The starting design is a nanobody modeled against a thioredoxin family protein from Enterococcus, and it rests mainly on the target's helices. All structures and binding effects described here are computed, and none has been tested by experiment.

Target sequence: MKNFEDQKQPVEISEKESRVIVFYRDDCPDCQKVFPFLYARNLVFNDLLFVNMNSESNRKYIDQYSLESVPTFVSKGDFYSGISLEKIYSLIQQED

Starting nanobody: EVQLVESGGGLVQAGGSLRLSCVASGIPVSTGAFAWYRQPPGNERDWVATIVKDIRLYADSVKGRFTVSRDNAKNTLYLQMNSLEPEDTATYYCWDILRFIWGQGTLVTVSS

Modelled complex:
């Protein structure tokens, strides 16, 4: 829970998922750059769902979400790949 | 209105110490999540430290030298910086992670 590198379990994404979905890999430098922000936010709001793409069962989402890079953030109606804290924050805030 | 105001920056010799302050208004520092970032000249902002609940996190480059804390009575976040090196030269910013509010920054220059 506190360690991205240990969360390789399969994740099932509900059609009604209300959290922002975060697709990442363990050896992703860009993912590590945004990790302190994401981790701290999720400790308070529990509004992020982390999906580790090193897990084989989670690779079905590559085609389903047309994933081309990590980190990728998906909210209902919005999609962002990158490390801009401002863009990530804006995508997360639309849940409220 | 929520504001964060940093202070305590300045010129210091390598090996020296500084304590940075971030005074918050409009919100209590006792709750929420806050971070220190720094921007070296000509570079992007880099994460330094985070404080959330009872958890304090540090970048590897500052671990053991820097300490983040808060003083609820003064509504202030602190960054204690010890054993400073020239590569610590940067503008230091405090950041309210949950509200996406940055302070104006305070410049730290470490001379060799």
């Amino acid at each position: 829970m506190k360690n991205f590198e240990d969360q390789k379990q399969p994740v099932e994404i509900s059609e009604k998922e209300s959290r922002v979905i975060v697709f990442y890999r363990d050896d992703c430098p860009d993912c590590q750059k945004v990790f302190p922000f994401l981790y701290a936010r999720n400790l308070v709001f529990n509004d992020l769902l982390f999906v580790n793409m090193n897990s084989e069962s989670n690779r079905k989402y590559i085609d389903q979400y047309s994933l081309e890079s990590v980190p990728t953030f998906v909210s209902k109606g919005d999609f962002y790949s990158g490390i801009s804290l401002e863009k990530i924050y804006s995508l997360i805030q639309q849940e409220d | 209105e929520v504001q964060l105001v940093e202070s305590g920056g300045g010129l210091v010799q390598a090996g020296g110490s500084l304590r940075l302050s971030c005074v918050a208004s409009g919100i209590p520092v006792s709750t929420g999540a806050f971070a220190w970032y720094r921007q070296p000249p000509g570079n992007e902002r880099d994460w330094v430290a985070t404080i959330v609940k009872d958890i304090r996190l540090y970048a590897d480059s500052v671990k053991g030298r820097f300490t983040v804390s808060r003083d609820n009575a003064k509504n202030t976040l602190y960054l204690q910086m010890n054993s400073l090196e020239p590569e610590d030269t940067a503008t230091y910013y405090c950041w309210d992670i949950l509200r996406f509010i940055w302070g104006q920054g305070t410049l730290v220059t470490v001379s060799s």

Residues are numbered sequentially along each chain, not by an antibody scheme. In the binder's CDR2, V52 packs on target A40 and L43, L57 lies against Y39, and K53 hydrogen-bonds to the backbone of L43. In CDR3, W95 meets target F37 and L85, I97 meets F37, and F100 rests on L85, E86 and Y89. Binder L98 covers target R41, V44 and F45, with a backbone hydrogen bond to Y89. Framework residues Y37 and W47 contact target L85 and P36, respectively. This design is the first baseline, and each round mutates the current baseline.

Round 1 tests F100→V in CDR3, and the predicted effect is strongly negative. The phenylalanine lay across target L85, E86 and Y89, whereas the valine variant cannot be placed on the target with confidence. The smaller side chain may supply too little surface in this design, but there are no reliable contacts to confirm that.

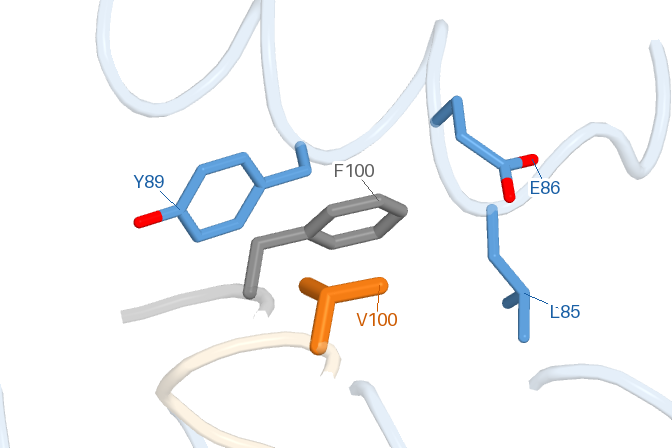
F100→V beside target L85, E86 and Y89, with the old side chain in gray, the new one in orange and target residues in blue. Each close-up shows one of several predicted models, with close polar atoms joined by dashes; a bond that most other predictions lack is treated as absent in the text.

In round 2, A33→G in CDR1 is predicted to weaken binding. The alanine only grazes target A40, and glycine keeps no stable contact. Binder I55 settles against target L43, while binder L98 loses R41. Removing the methyl group may leave a small gap or loosen the backbone.

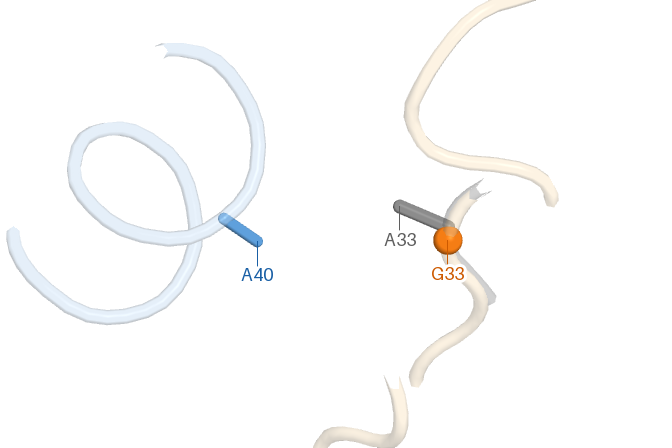
A33→G near target A40.

The CDR2 mutation I55→V, in round 3, is predicted to be neutral. Both side chains merely brush target Y39 and L43, so the extra carbon of isoleucine probably contributes little here.

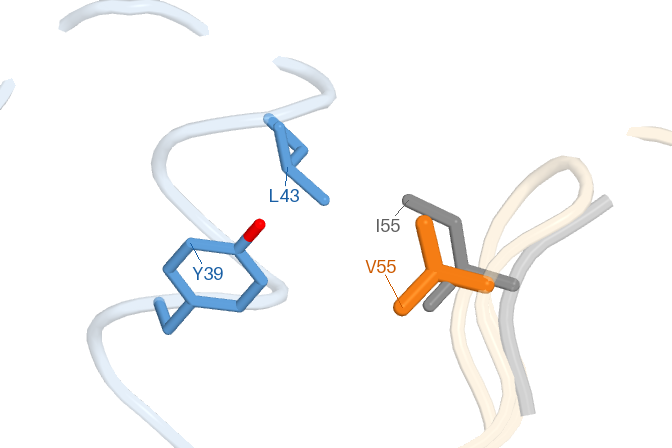
I55→V with target Y39 and L43.

Round 4 introduces K53→R, also in CDR2, with no appreciable change in predicted binding. Arginine keeps the hydrogen bond that lysine makes to the backbone of target L43. Either long, positively charged residue appears able to serve.

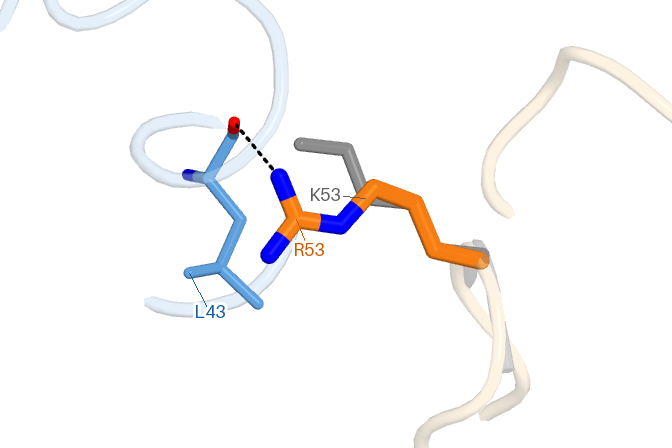
K53→R next to target L43.

With L98→M in CDR3, the round 5 design is less likely to bind, by the model. Methionine still reaches target V44 and F45, but the packing on R41 and the backbone hydrogen bond to Y89 disappear. Branched leucine may fill this site better than a slender, more flexible chain.

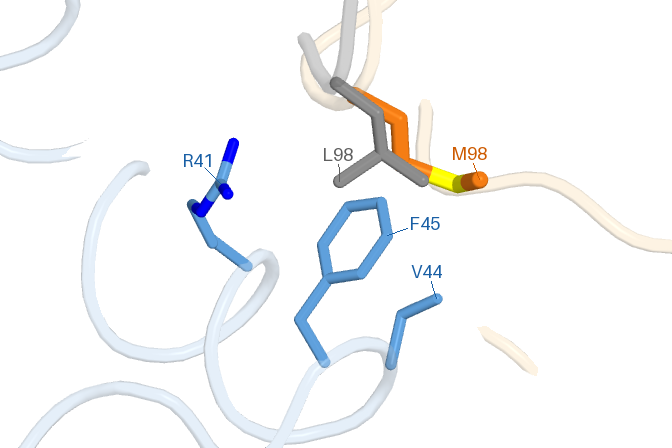
L98→M among target R41, V44 and F45.

In round 6, L57→Y in CDR2 is predicted to strengthen binding. Leucine packed only on target Y39. Tyrosine retains that contact, extends to P36 and forms hydrogen bonds to the backbone at P36 and A40, while binder I55 comes to rest on target L43. The gain plausibly reflects a ring that covers more of the helix and a hydroxyl that can engage its backbone, which leucine's side chain cannot do. Y57 is carried into the baseline.

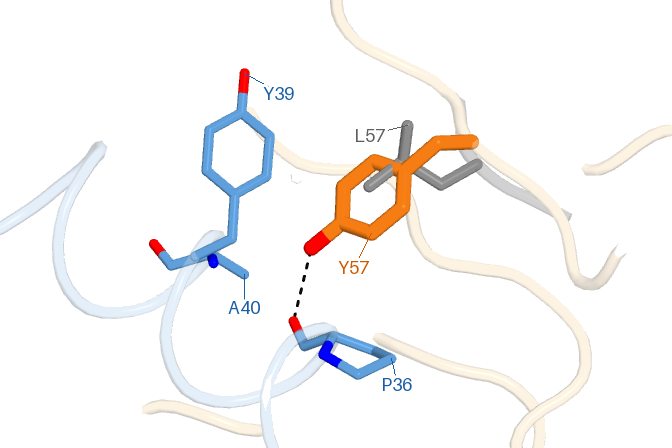
L57→Y with target P36, Y39 and A40.

Round 7 makes W95→M in CDR3 and yields a predicted gain. Tryptophan contacted target F37 and L85, and methionine keeps only F37. However, binder I97 now reaches target A40, and binder F100 reaches F37. Binder W47 loses a contact with target M1, and binder L98 loses its backbone hydrogen bond to Y89. A smaller, flexible side chain may let the neighboring CDR3 residues close in on the helix. The baseline now carries L57→Y/W95→M.

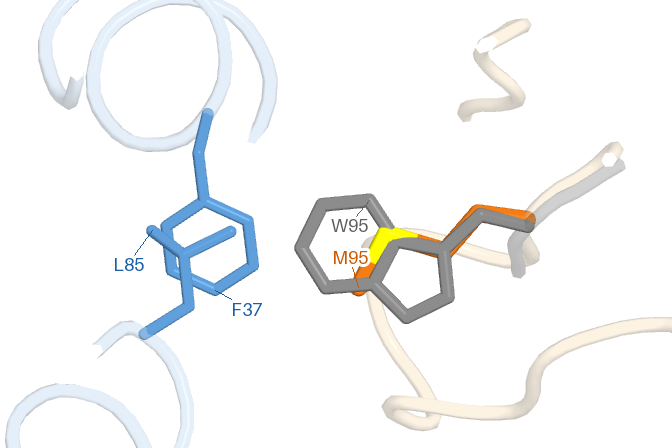
W95→M with target F37 and L85.

A33→S in CDR1, the mutation in round 8, is predicted to be strongly deleterious. The faint contact at this position moves from target A40 to V44, and binder K53 loses its hydrogen bond to the L43 backbone. Given the predicted loss with glycine as well, the site seems to suit a methyl group, with the added hydroxyl perhaps displacing nearby CDR2.

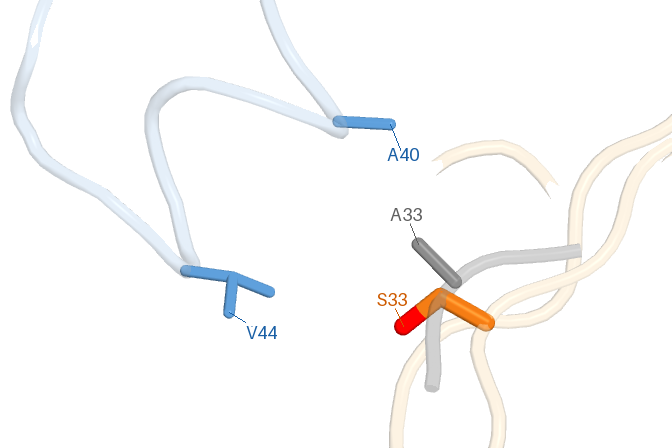
A33→S near target A40 and V44.

In round 9, F100→H in CDR3 produces a large predicted loss. Histidine stays on target L85, E86 and Y89 but gives up F37, and binder M95 also loses F37. The more polar ring is probably a poor partner for this largely hydrophobic cluster.

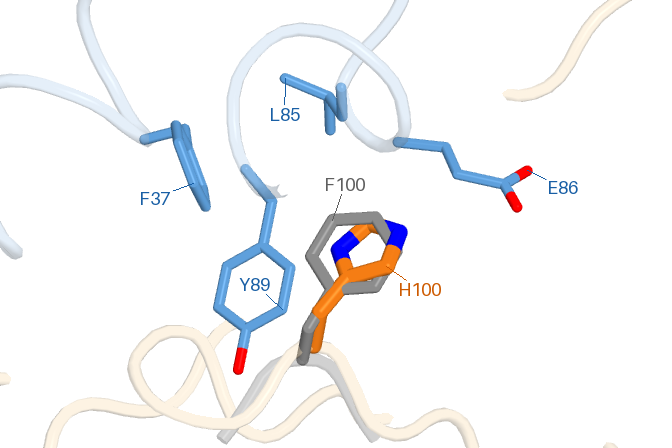
F100→H with target F37, L85, E86 and Y89.

Round 10 places I97→W in CDR3, making the design much less likely to bind, by the model. Isoleucine contacted target F37 and A40, whereas tryptophan retains only F37. Binder L98 regains its backbone hydrogen bond to target Y89 but loses R41, and binder F100 comes away from F37. The bulky indole likely disrupts the close fit of the loop.

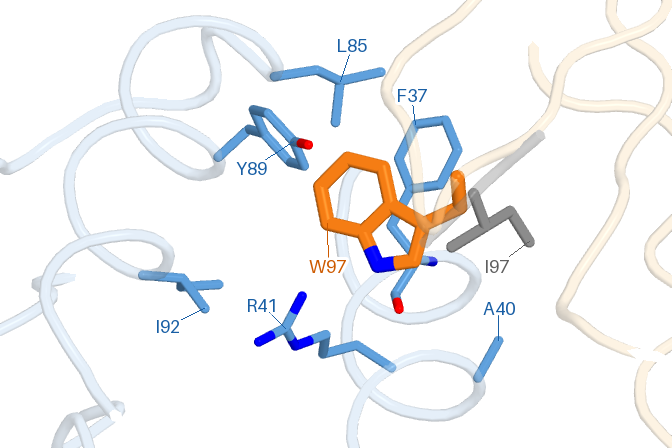
I97→W surrounded by target F37, A40, R41, L85, Y89 and I92.

For P28→T in CDR1, tested in round 11, the predicted effect is negligible. Neither residue makes a lasting contact with the target, which is consistent with a position outside the interface.

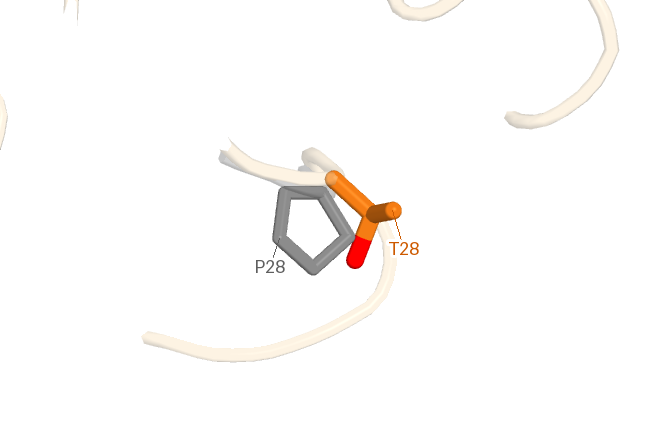
P28→T, with no target residue close enough to be drawn.

In round 12, T31→S in CDR1 leaves predicted binding essentially unchanged. Neither threonine nor serine engages the target steadily, so the lost methyl group has no evident role in binding.

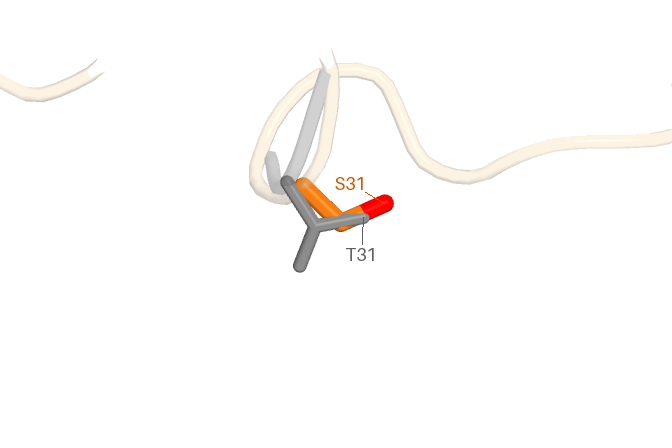
T31→S, with no target residue near enough to show.

Round 13 tests F100→L in CDR3, which is predicted to be neutral. Leucine preserves the packing on target F37, L85, E86 and Y89, suggesting that an aromatic ring is not required in this baseline. Binder L98 trades its contact with target R41 for the backbone hydrogen bond to Y89. Losing the R41 contact therefore does not always bring a predicted loss.

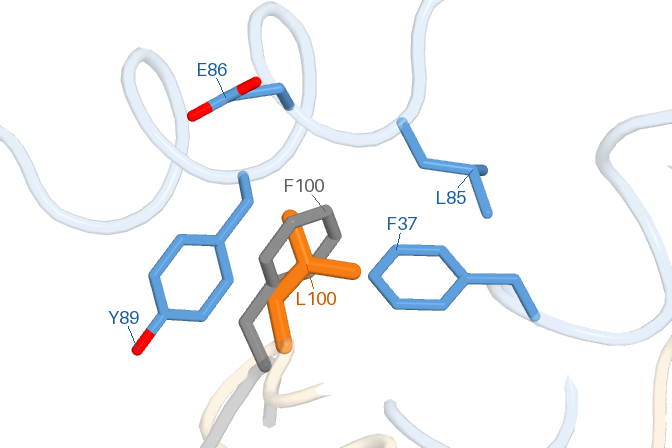
F100→L with target F37, L85, E86 and Y89.

The round 14 mutation, T50→P in CDR2, is predicted to weaken binding. Threonine lightly touches target P36 and A40, and proline only P36. Elsewhere, binder W47 gains packing on target K33 and a hydrogen bond to the Q32 backbone, and binder V52 picks up L43. These added contacts do not explain the result. Proline, which restricts the backbone and lacks an amide hydrogen, may strain the strand leading into the loop.

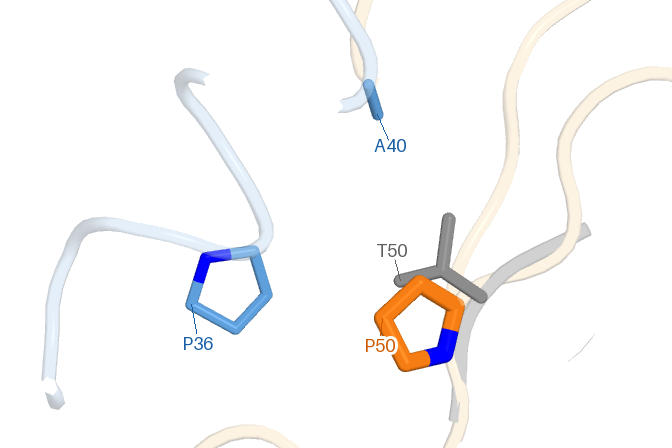
T50→P near target P36 and A40.

Round 15 applies F100→V in CDR3 to the current baseline, and predicted binding is about the same. Valine maintains the contacts with target F37, L85, E86 and Y89, and binder W102 adds a hydrogen bond to E86. The same mutation caused a large predicted loss in round 1, so the L57→Y/W95→M background appears to depend less on a large residue here. These rounds do not show which of the two mutations provides that tolerance.

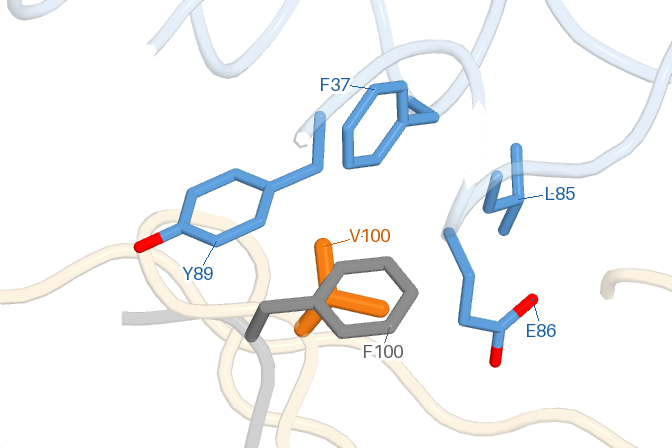
F100→V with target F37, L85, E86 and Y89.

In round 16, V52→F in CDR2 is predicted to weaken binding sharply. Valine sits on target A40, whereas phenylalanine leaves it for L43 and V44. Binder K53 loses its hydrogen bond to the L43 backbone and binder L98 loses target R41, although binder W102 gains L85. The ring is probably too large for the space over A40 and shifts the surrounding loops.

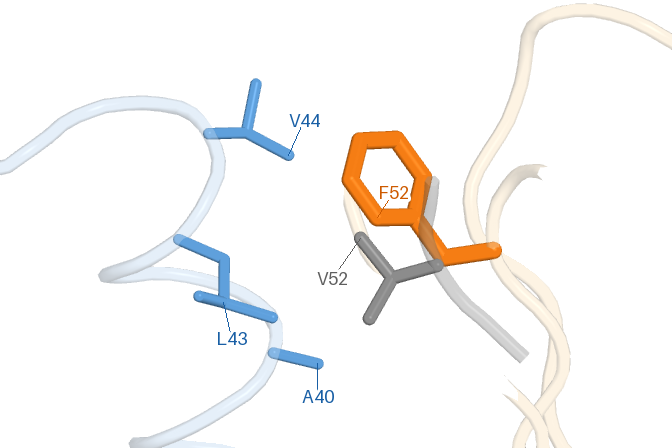
V52→F with target A40, L43 and V44.

The best design overall is the round 7 baseline, L57→Y/W95→M. By the model, it is far more likely to bind than the starting nanobody, and its interface is predicted with confidence.

Final nanobody: EVQLVESGGGLVQAGGSLRLSCVASGIPVSTGAFAWYRQPPGNERDWVATIVKDIRYYADSVKGRFTVSRDNAKNTLYLQMNSLEPEDTATYYCMDILRFIWGQGTLVTVSS

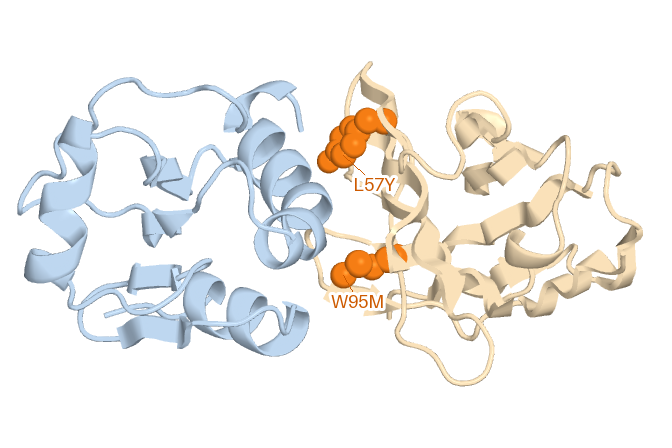
The final complex, with the target in pale blue, the binder in pale orange and the side chains that differ from the start as orange spheres.

For this target, the predictions favor closely fitted nonpolar side chains over the helical surface from P36 to F45 and the adjoining L85 and Y89, supported by hydrogen bonds to the target backbone. In CDR2, they favor tyrosine at binder position 57, which packs on target M1, P36 and Y39 and bonds to the backbone at P36 and A40. They also favor a compact valine at 52 over target A40, and lysine or arginine at 53 to reach the L43 backbone. In CDR3, the preferred residues are methionine at 95 and isoleucine at 97 against target F37, and leucine at 98 on R41, V44 and F45. Binder position 100 calls for a hydrophobic residue, with phenylalanine, leucine and valine comparable once Y57 and M95 are present. Framework Y37 and W47 complete the interface but were not varied, and the conservative changes tried at binder positions 28, 31 and 55 make little predicted difference.

The predictions disfavor bulky aromatics at binder positions 52 and 97, histidine at 100, methionine at 98, proline at 50, and glycine or serine in place of A33. Larger side chains and added contacts are not dependable gains, and a mutation is best judged by how well its neighbors stay seated on the target.